# An antibody interface with kynurenine formamidase

The target is kynurenine formamidase: MRMIDLSHFIEEGMPQYPGQPEIKVERLVEVEKDGYQLTELKYVVHLGTHCDAPAHFIEKGDTIEKLPVDFYSGEAVIVDVPHLPDRLMRPELLEGVDLKEGDIVIFRTGMSKYWREEAYIKEFPYLTEELAHFLVDKKVKAIGLDTISPDPVETEDFPVHHVLLGNKVGIIENLTNLEAIDKKRFLFIALPLKIKGSDGSPVRAVAILE

The starting antibody Fv, numbered sequentially along its heavy (H:) and light (L:) chains: VH: QVQLQESGPGLVKPSETLSLTCTVSGFPVGSKLWHWVRQAPGKGLEWLGVILPLGFTLYNTPFTSRLTISVDTSKNQFSLKLSSVTAADTAVYYCARGKDREGFHWGQGTLVTVSS VL: EIVLTQSPDFQSVTPKEKVTITCRASQSVFSLLHWYQQKPDQSPKLLIKHVSTLESGIPSRFSGSGSGTDFTLTINSLEAEDAATYYCQQSNFYPYTFGQGTKLEIK

This is the structural model for those sequences.
Amino acid sequence: MRMIDLSHFIEEGMPQYPGQPEIKVERLVEVEKDGYQLTELKYVVHLGTHCDAPAHFIEKGDTIEKLPVDFYSGEAVIVDVPHLPDRLMRPELLEGVDLKEGDIVIFRTGMSKYWREEAYIKEFPYLTEELAHFLVDKKVKAIGLDTISPDPVETEDFPVHHVLLGNKVGIIENLTNLEAIDKKRFLFIALPLKIKGSDGSPVRAVAILE
Amino acid sequence: QVQLQESGPGLVKPSETLSLTCTVSGFPVGSKLWHWVRQAPGKGLEWLGVILPLGFTLYNTPFTSRLTISVDTSKNQFSLKLSSVTAADTAVYYCARGKDREGFHWGQGTLVTVSS
Amino acid sequence: EIVLTQSPDFQSVTPKEKVTITCRASQSVFSLLHWYQQKPDQSPKLLIKHVSTLESGIPSRFSGSGSGTDFTLTINSLEAEDAATYYCQQSNFYPYTFGQGTKLEIK
């Protein structure tokens, strides 16, 4: 069994939406001075590599702790996204993919290499509403993205979030290191923290290869 | 229909901060795309930047170090601050509404002159 | 940055004639191109969005066409009030950019 880490560091200064509280990582005590180390972490659960629960956008939608433990884990298929000059991910990206009911679809865009650059915000491809409906119709379990969002940052209505989360299709955002996966299909594991009432959770996302 | 009105000082001294406000009527300002564009006298249009629904700002490259766009939901306004101005910043400044990569609907514009 | 180049920069035109203005993008903007009319001392006015969609209240003598990198604004049967400067604008990538403008004057 070989595990490939698909997660960004959780650290001060990582990309986040403006106007939200900045992430704080505070070492409260140190081994050398105090005999032990203790770190306090304060941040929005939608930072870094994380998953979205229906409650993120759906009124009275399920919160993260109410979802099955494997809601974001299972057999995954990589879908390579080429450079898209109009940034629009359309259903033809799935042509030739032997998509099975219950699959996790991982869209590999290559955007993670721009993680700390403006291009990560300005230039990422995002799903068309048509593609979101196609994934729901094919009974996809969840999607994973190496981008900040399945909707453009300029959206006011978040149509892809609503289509997916409203139909209980999971969303994992801000994946990285997808280039290390050399197989089309693999076991994808993302386990949310059991945060009661939460609209999402940070995850340590991994690919498991034989 | 969204109504947009720019306001602020018409004269700003070099090296100071140009500060303008756009008052939005008939439409809530929060969680929306709002743009600033300027036009130097006798010249073309120059996009300055945008504030996005979740609070990100994107600025045109020459302005990234000097420009701040912000929203005040309590007054239903959004604002422009441009620091360290020179005569080259003399222009008519427009606020604009542009949703989902659509075209712009413009305010009336306000002339700002940078002069000693 | 996407550069938009308009042609011509200036045109003196006779009323009732057909006028065409072109806009060429340095790379594809697909259908994310818009046209504005600006009269002296006024703000720009949206004429056409997404290449060919006429904005509400704009006369039907205005039309747009094209795709990708080459776009055209057409005024069929020019009227005197159409004397203005016309700009194209792309919204494919940030920063948004405008063409340099085309000024139309009446002969």
């Amino acid at each position: 069994m070989r595990m490939i880490d698909l997660s960004h560091f959780i650290e001060e200064g990582m990309p986040q939406y403006p106007g939200q509280p900045e992430i704080k990582v505070e070492r409260l005590v140190e081994v050398e001075k105090d005999g032990y180390q203790l770190t306090e972490l304060k941040y929005v659960v939608h930072l870094g590599t994380h998953c979205d629960a229906p409650a993120h956008f759906i009124e009275k939608g399920d919160t993260i702790e109410k979802l099955p433990v494997d809601f974001y884990s299972g057999e995954a298929v990589i879908v390579d996204v080429p450079h898209l000059p109009d940034r629009l991910m359309r259903p033809e990206l799935l042509e030739g993919v032997d998509l099975k009911e219950g699959d996790i679809v991982i869209f590999r865009t290559g955007m993670s290499k721009y993680w700390r650059e403006e291009a990560y915000i300005k230039e990422f491809p995002y799903l068309t509403e048509e593609l979101a409906h196609f994934l729901v119709d094919k009974k996809v379990k969840a999607i994973g993205l190496d981008t900040i969002s399945p909707d453009p940052v300029e959206t006011e209505d978040f149509p892809v979030h609503h289509v997916l989360l409203g139909n209980k299709v999971g969303i994992i955002e801000n994946l990285t290191n997808l280039e290390a996966i050399d197989k089309k299909r693999f076991l994808f594991i993302a386990l949310p923290l059991k945060i009661k009432g939460s609209d999402g959770s940070p995850v340590r996302a991994v690919a498991i290869l034989e | 229909q969204v109504q947009l009105q720019e306001s602020g000082p018409g004269l700003v001294k070099p090296s100071e901060t140009l500060s303008l406000t756009c008052t939005v009527s008939g439409f809530p300002v929060g969680s929306k795309l709002w743009h600033w564009v300027r036009q130097a006298p006798g010249k073309g249009l120059e996009w300055l930047g945008v504030i996005l629904p979740l609070g990100f700002t994107l600025y045109n490259t020459p302005f990234t170090s000097r420009l701040t766009i912000s929203v005040d939901t309590s007054k239903n306004q959004f604002s422009l601050k441009l620091s360290s101005v020179t005569a080259a910043d003399t222009a008519v400044y427009y606020c604009a509404r542009g949703k989902d990569r659509e075209g712009f609907h413009w305010g009336q514009g306000t002339l700002v002159t940078v002069s000693s | 940055e996407i550069v938009l180049t308009q042609s011509p920069d200036f045109q003196s035109v006779t009323p009732k004639e057909k006028v065409t203005i072109t806009c060429r993008a340095s790379q594809s903007v697909f259908s994310l191109l818009h046209w504005y009319q600006q009269k002296p001392d006024q703000s720009p006015k949206l004429l056409i969005k997404h290449v060919s969609t006429l904005e509400s209240g704009i006369p039907s003598r205005f039309s747009g066409s094209g795709s990708g990198t080459d776009f055209t604004l057409t005024i069929n049967s020019l009227e005197a009030e159409d004397a203005a400067t016309y700009y194209c604008q792309q919204s494919n990538f940030y920063p948004y950019t405008f063409g340099q403008g085309t000024k139309l004057e009446i002969k």

All structures and binding effects described here come from computation, not from experiment.

## CDR-H3 and CDR-H2

What happens when the starting design takes the mutation H:aspartate 100 to histidine?

Result: Predicted affinity is far lower. H:Asp100 lies near the like charge of target Asp157, so removing its charge might seem helpful, yet the variant cannot be placed reliably on the target. The contacts do not explain the drop.

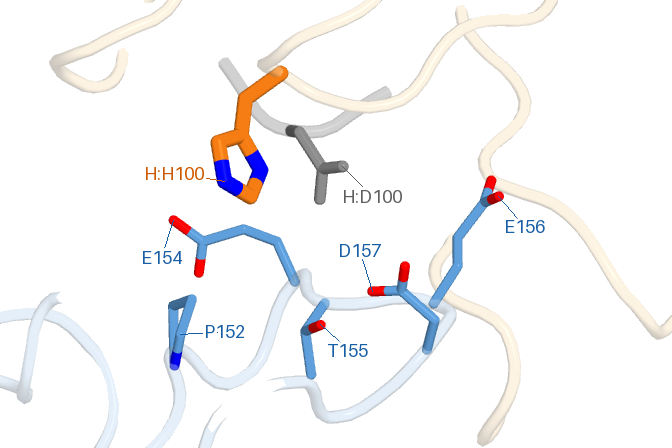
H:aspartate 100 to histidine near target Glu154, Glu156 and Asp157, with the old side chain gray, the new one orange and target residues blue. Throughout, dashed lines are the polar contacts of just the one model drawn; a bond that most other predictions lack is treated as absent in the text.

How does the starting design respond to changing H:glycine 55 to phenylalanine?

Result: The variant scores far below it. H:Gly55 only grazes target Pro18, and with phenylalanine the binding geometry is uncertain. The loop may lack room for a ring, or need a backbone shape that glycine adopts most easily.

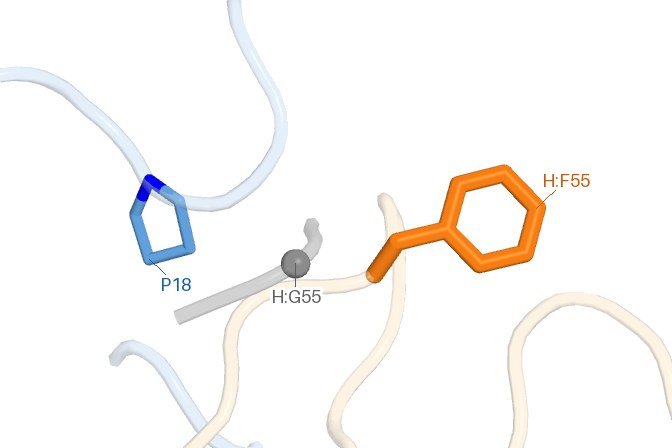
H:glycine 55 to phenylalanine beside target Pro18.

What about H:proline 53 to leucine, in the same loop?

Result: Predicted affinity is much lower. H:Pro53 rests against target Glu154 and Glu156, whereas the leucine variant has no dependable placement. Proline's compact, rigid ring probably helps fit the loop to this surface.

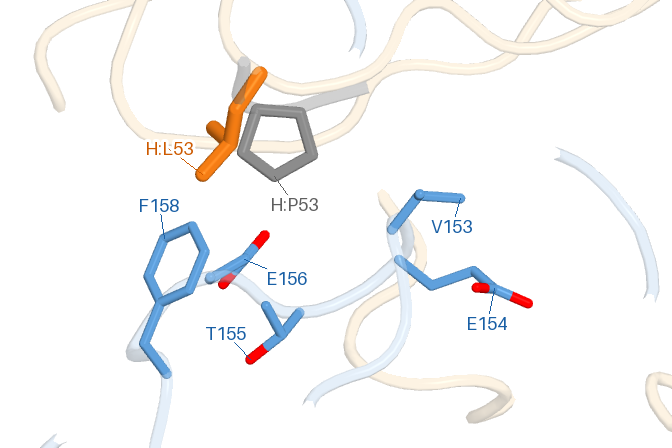
H:proline 53 to leucine, with target Val153 through Glu156 and Phe158.

Where would you rank H:glycine 55 to alanine?

Result: It scores below the start, which remains the running best. Glycine's light touch on target Pro18 again gives way to an uncertain complex. Alanine costs less than phenylalanine, but even a methyl group appears unwelcome.

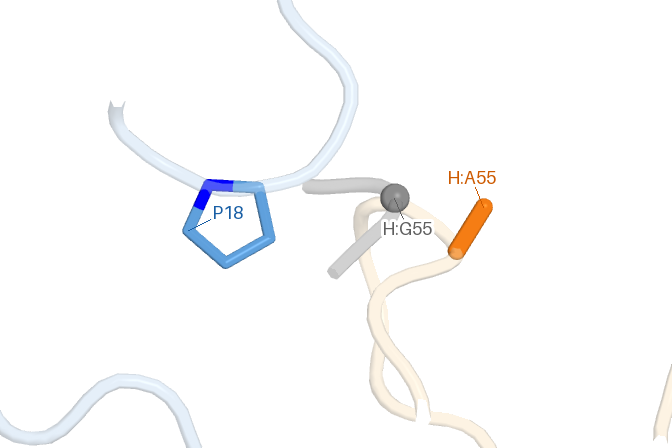
H:glycine 55 to alanine beside target Pro18.

Farther along CDR-H2, what does H:leucine 58 to phenylalanine do?

Result: Predicted affinity is higher, and this becomes the running best. Both side chains lie against target Lys122, while nearby H:Phe56 loses contact with target Gln16. A flat ring may cover lysine's hydrocarbon stem better than leucine does.

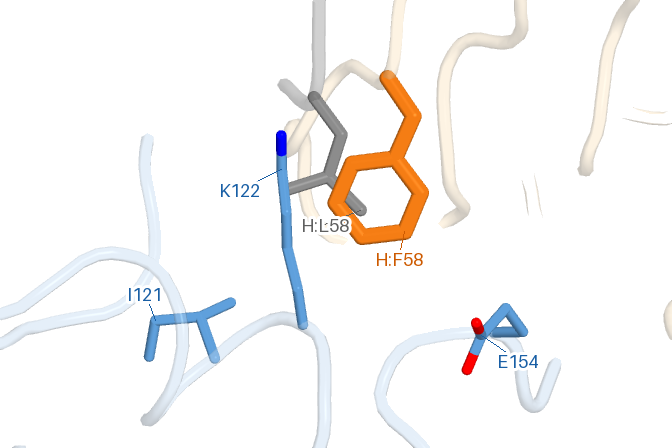
H:leucine 58 to phenylalanine, with target Ile121, Lys122 and Glu154.

## Loops of both chains

Suppose one step combines H:phenylalanine 56 to methionine with L:phenylalanine 30 to arginine. What follows?

Result: The pair scores far below the running best. Beforehand, H:Phe56 touches target Tyr17, Pro18, Ile121 and Val153, and L:Phe30 covers target Pro85 and Asp86. Afterward, no trustworthy arrangement emerges, and either mutation, or both, could be responsible.

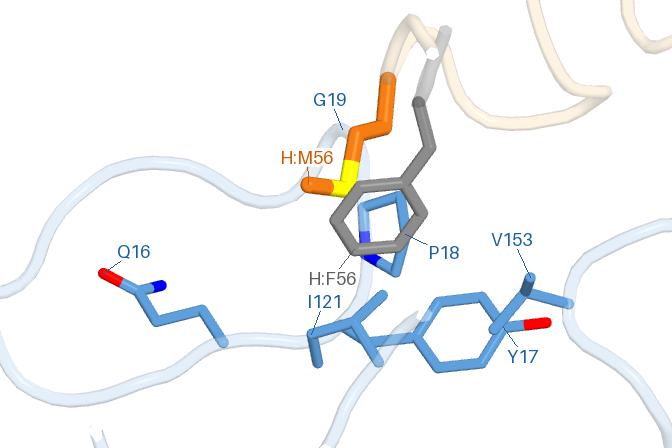
H:phenylalanine 56 to methionine among target Tyr17, Pro18, Ile121 and Val153.

What if the pair is H:serine 31 to glycine and L:phenylalanine 93 to arginine?

Result: Predicted affinity is higher, and both mutations carry forward. Serine and glycine alike only skim target Glu156. L:Phe93 has no consistent partner, but L:Arg93 hydrogen bonds to the backbone of target Pro85 and leans on target Arg87 despite their like charges. H:Phe58 also gains contact with target Ile121 and Val153. The added contacts plausibly help, though neither mutation can be credited alone.

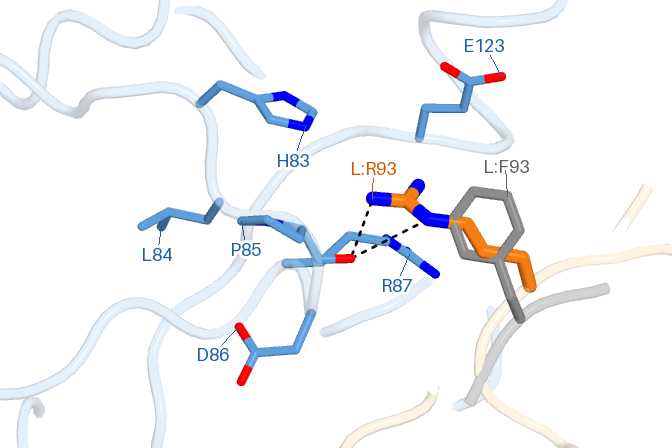
L:phenylalanine 93 to arginine near target Pro85, Arg87 and Glu123.

How do H:leucine 33 to aspartate and H:leucine 52 to tyrosine fare together?

Result: They score far below the running best. H:Leu33 contacts target Glu154 and Glu156, with a backbone hydrogen bond to the latter, and H:Leu52 meets target Val153 and Glu154. The variant's position is unresolved. Aspartate may be repelled by the glutamates and tyrosine may crowd the site, but this step cannot separate those effects.

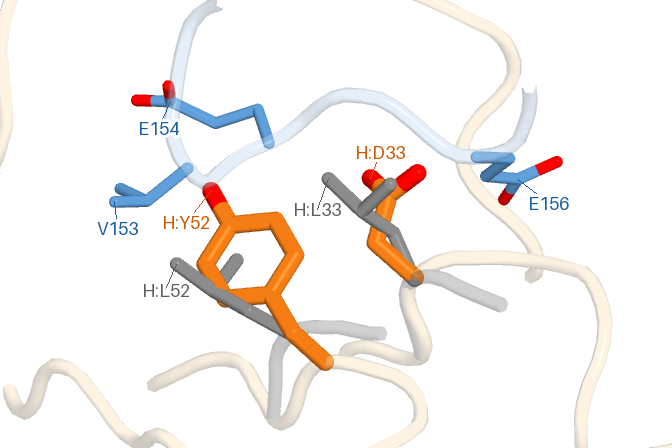
H:leucine 33 to aspartate and H:leucine 52 to tyrosine, overlaid on the earlier design's pose, with target Val153, Glu154 and Glu156.

In CDR-H3, what would you expect from H:arginine 101 to glutamine?

Result: Predicted affinity is far lower. H:Arg101 hydrogen bonds to the backbone of target Asp86 while sitting near the positive target Arg87. Glutamine yields no convincing complex, suggesting that arginine's reach and bonding outweigh any local repulsion.

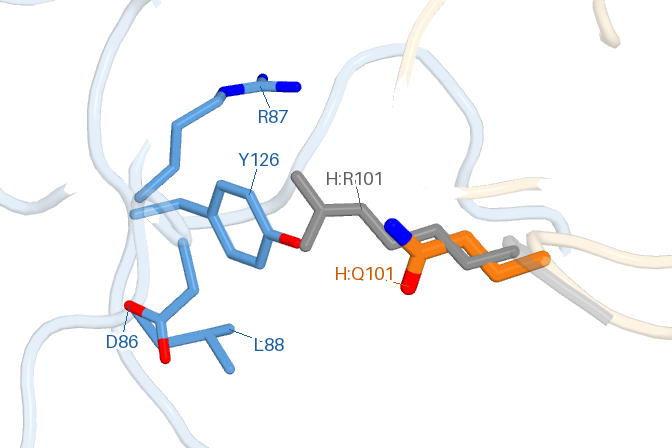
H:arginine 101 to glutamine, with target Asp86, Arg87, Leu88 and Tyr126.

In CDR-L1, what comes of L:phenylalanine 30 to tyrosine?

Result: It scores about level with the running best, so phenylalanine stays. Either ring covers target Pro85 and Asp86. Elsewhere, H:Lys99 gains a salt bridge to target Asp157, and L:Arg93 trades packing against target Arg87 for a salt bridge to target Glu123, with no evident net benefit.

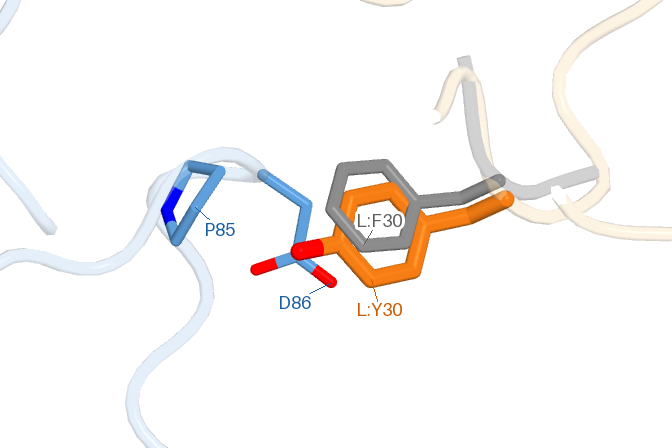
L:phenylalanine 30 to tyrosine beside target Pro85 and Asp86.

## Around the target's acidic loop

What does H:aspartate 100 to histidine do when made on the current running best?

Result: This time predicted affinity is higher, and histidine is kept. Here H:Asp100 only brushes target Pro152 and Glu154, whereas H:His100 sits against both and hydrogen bonds to target Tyr126. A largely neutral ring plausibly suits this acidic neighborhood. Since the same mutation scores far below its parent in the first step, the intervening mutations may have changed how this loop meets the target.

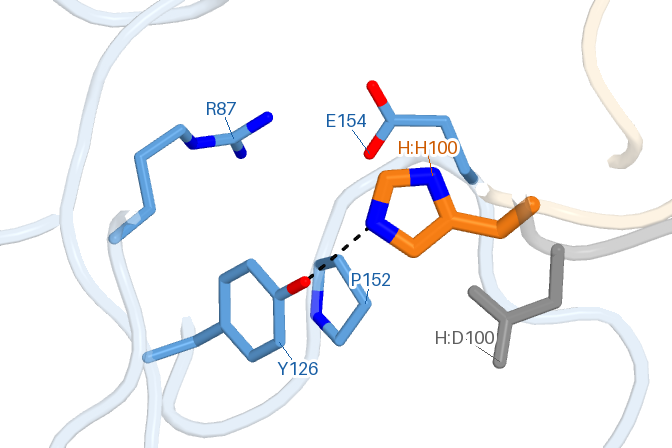
H:aspartate 100 to histidine among target Arg87, Tyr126, Pro152 and Glu154.

Turning to CDR-H1, how does H:glycine 31 to tyrosine compare?

Result: It scores far below the running best. H:Gly31 scarcely reaches target Glu156, and the tyrosine variant cannot be positioned with confidence, so the contacts offer no clear cause.

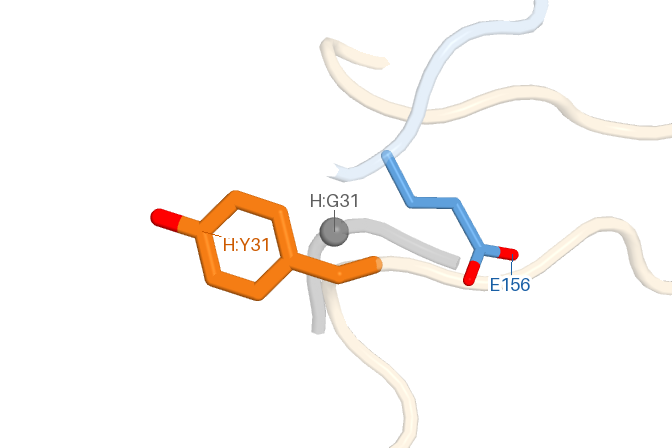
H:glycine 31 to tyrosine, overlaid on the earlier design's pose, near target Glu156.

What is the effect of H:proline 53 to tyrosine?

Result: Predicted affinity is lower. Proline lies along target Glu154, Thr155 and Glu156, while tyrosine meets target Phe158 instead. H:Leu54 exchanges target Tyr17 and Phe158 for Gly19, and H:Phe56 exchanges target Tyr17 for Lys122. As with leucine, replacing proline seems to disturb the loop's fit.

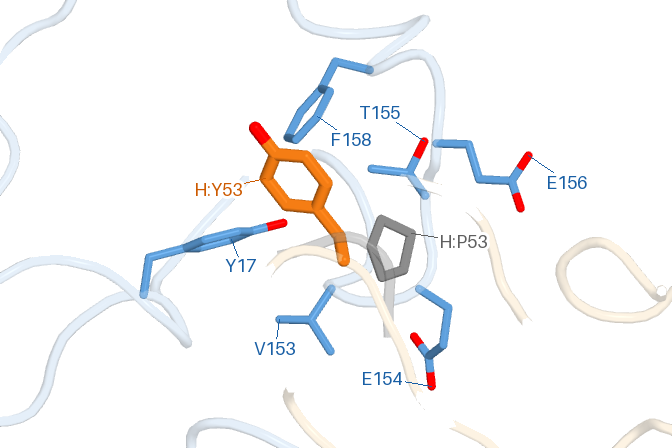
H:proline 53 to tyrosine, with target Tyr17, Glu154, Thr155, Glu156 and Phe158.

Where does H:glycine 31 to phenylalanine land?

Result: Predicted affinity is essentially unchanged, and glycine stays. A faint contact with target Glu156 gives way to packing against target Phe158. Bulk alone therefore seems unlikely to explain the tyrosine result at this position; its hydroxyl may be the difficulty.

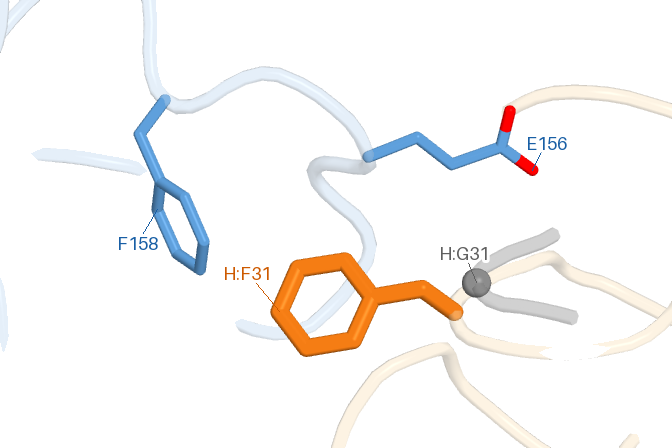
H:glycine 31 to phenylalanine near target Glu156 and Phe158.

At the base of CDR-H3, what follows from H:arginine 97 to threonine?

Result: The variant scores far below the running best. H:Arg97 forms a salt bridge with target Glu156, while the short, neutral threonine makes no lasting contact. H:Phe58 also loses target Ile121, H:His100 its hydrogen bond to target Tyr126, and L:Tyr94 its contact with target Lys122. The salt bridge may thus steady the wider interface.

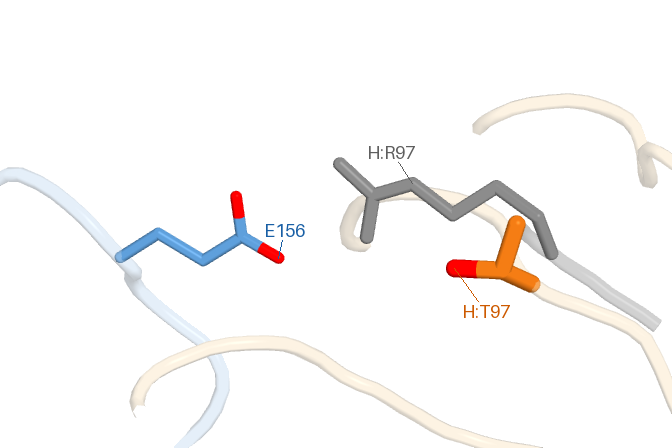
H:arginine 97 to threonine beside target Glu156.

## CDR-H2 beside target Pro18

What happens on changing H:phenylalanine 56 to glycine?

Result: Predicted affinity is higher, making this the running best. The ring's contacts with target Tyr17, Pro18, Ile121 and Val153 shrink to a light touch on target Pro18 and Gly19. H:Leu52 switches from target Val153 to Pro18, H:Leu33 stops packing against target Glu156, and L:Tyr94 leaves target Lys122. These changes, mostly losses, do not explain the gain, though glycine may let the loop settle more comfortably.

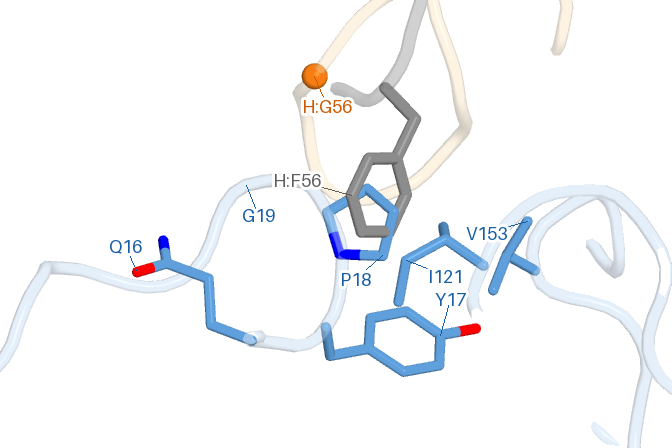
H:phenylalanine 56 to glycine among target Tyr17, Pro18, Gly19, Ile121 and Val153.

## The whole interface

The overall best carries H:Gly31, H:Gly56, H:Phe58, H:His100 and L:Arg93. Its interface is modelled with confidence, and its predicted affinity is far higher than that of the start.

Its sequence is: VH: QVQLQESGPGLVKPSETLSLTCTVSGFPVGGKLWHWVRQAPGKGLEWLGVILPLGGTFYNTPFTSRLTISVDTSKNQFSLKLSSVTAADTAVYYCARGKHREGFHWGQGTLVTVSS VL: EIVLTQSPDFQSVTPKEKVTITCRASQSVFSLLHWYQQKPDQSPKLLIKHVSTLESGIPSRFSGSGSGTDFTLTINSLEAEDAATYYCQQSNRYPYTFGQGTKLEIK

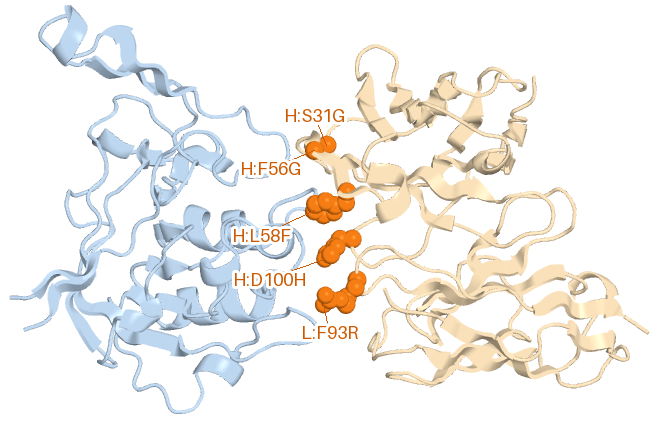
The whole final complex, with the target pale blue, the binder pale orange and side chains that differ from the start as orange spheres.

What does this target want from a binder? At its acidic loop, the predictions favor a long, positive side chain, H:Arg97, paired with target Glu156, alongside the nonpolar H:Leu33 and compact H:Pro53. They favor hydrogen-bonding side chains toward target Tyr126 and Asp86: H:Arg101 reaches both, and H:His100 reaches the tyrosine, though histidine helps only in the later background.

Over target Ile121, Lys122 and Val153, the aromatic H:Phe58 is preferred to leucine. Beside target Pro18, glycine is favored at H:55 and H:56, and H:Gly55 makes a backbone-to-backbone hydrogen bond with target Gly19 in the final model. Phenylalanine or tyrosine serves at L:30. L:Arg93 ends in a salt bridge with target Glu123, although its separate contribution is untested.

The predictions argue against adding a side chain at H:55, putting a bulky residue in place of H:Pro53, placing tyrosine at H:31, or exchanging H:Arg97 or H:Arg101 for a shorter, neutral residue.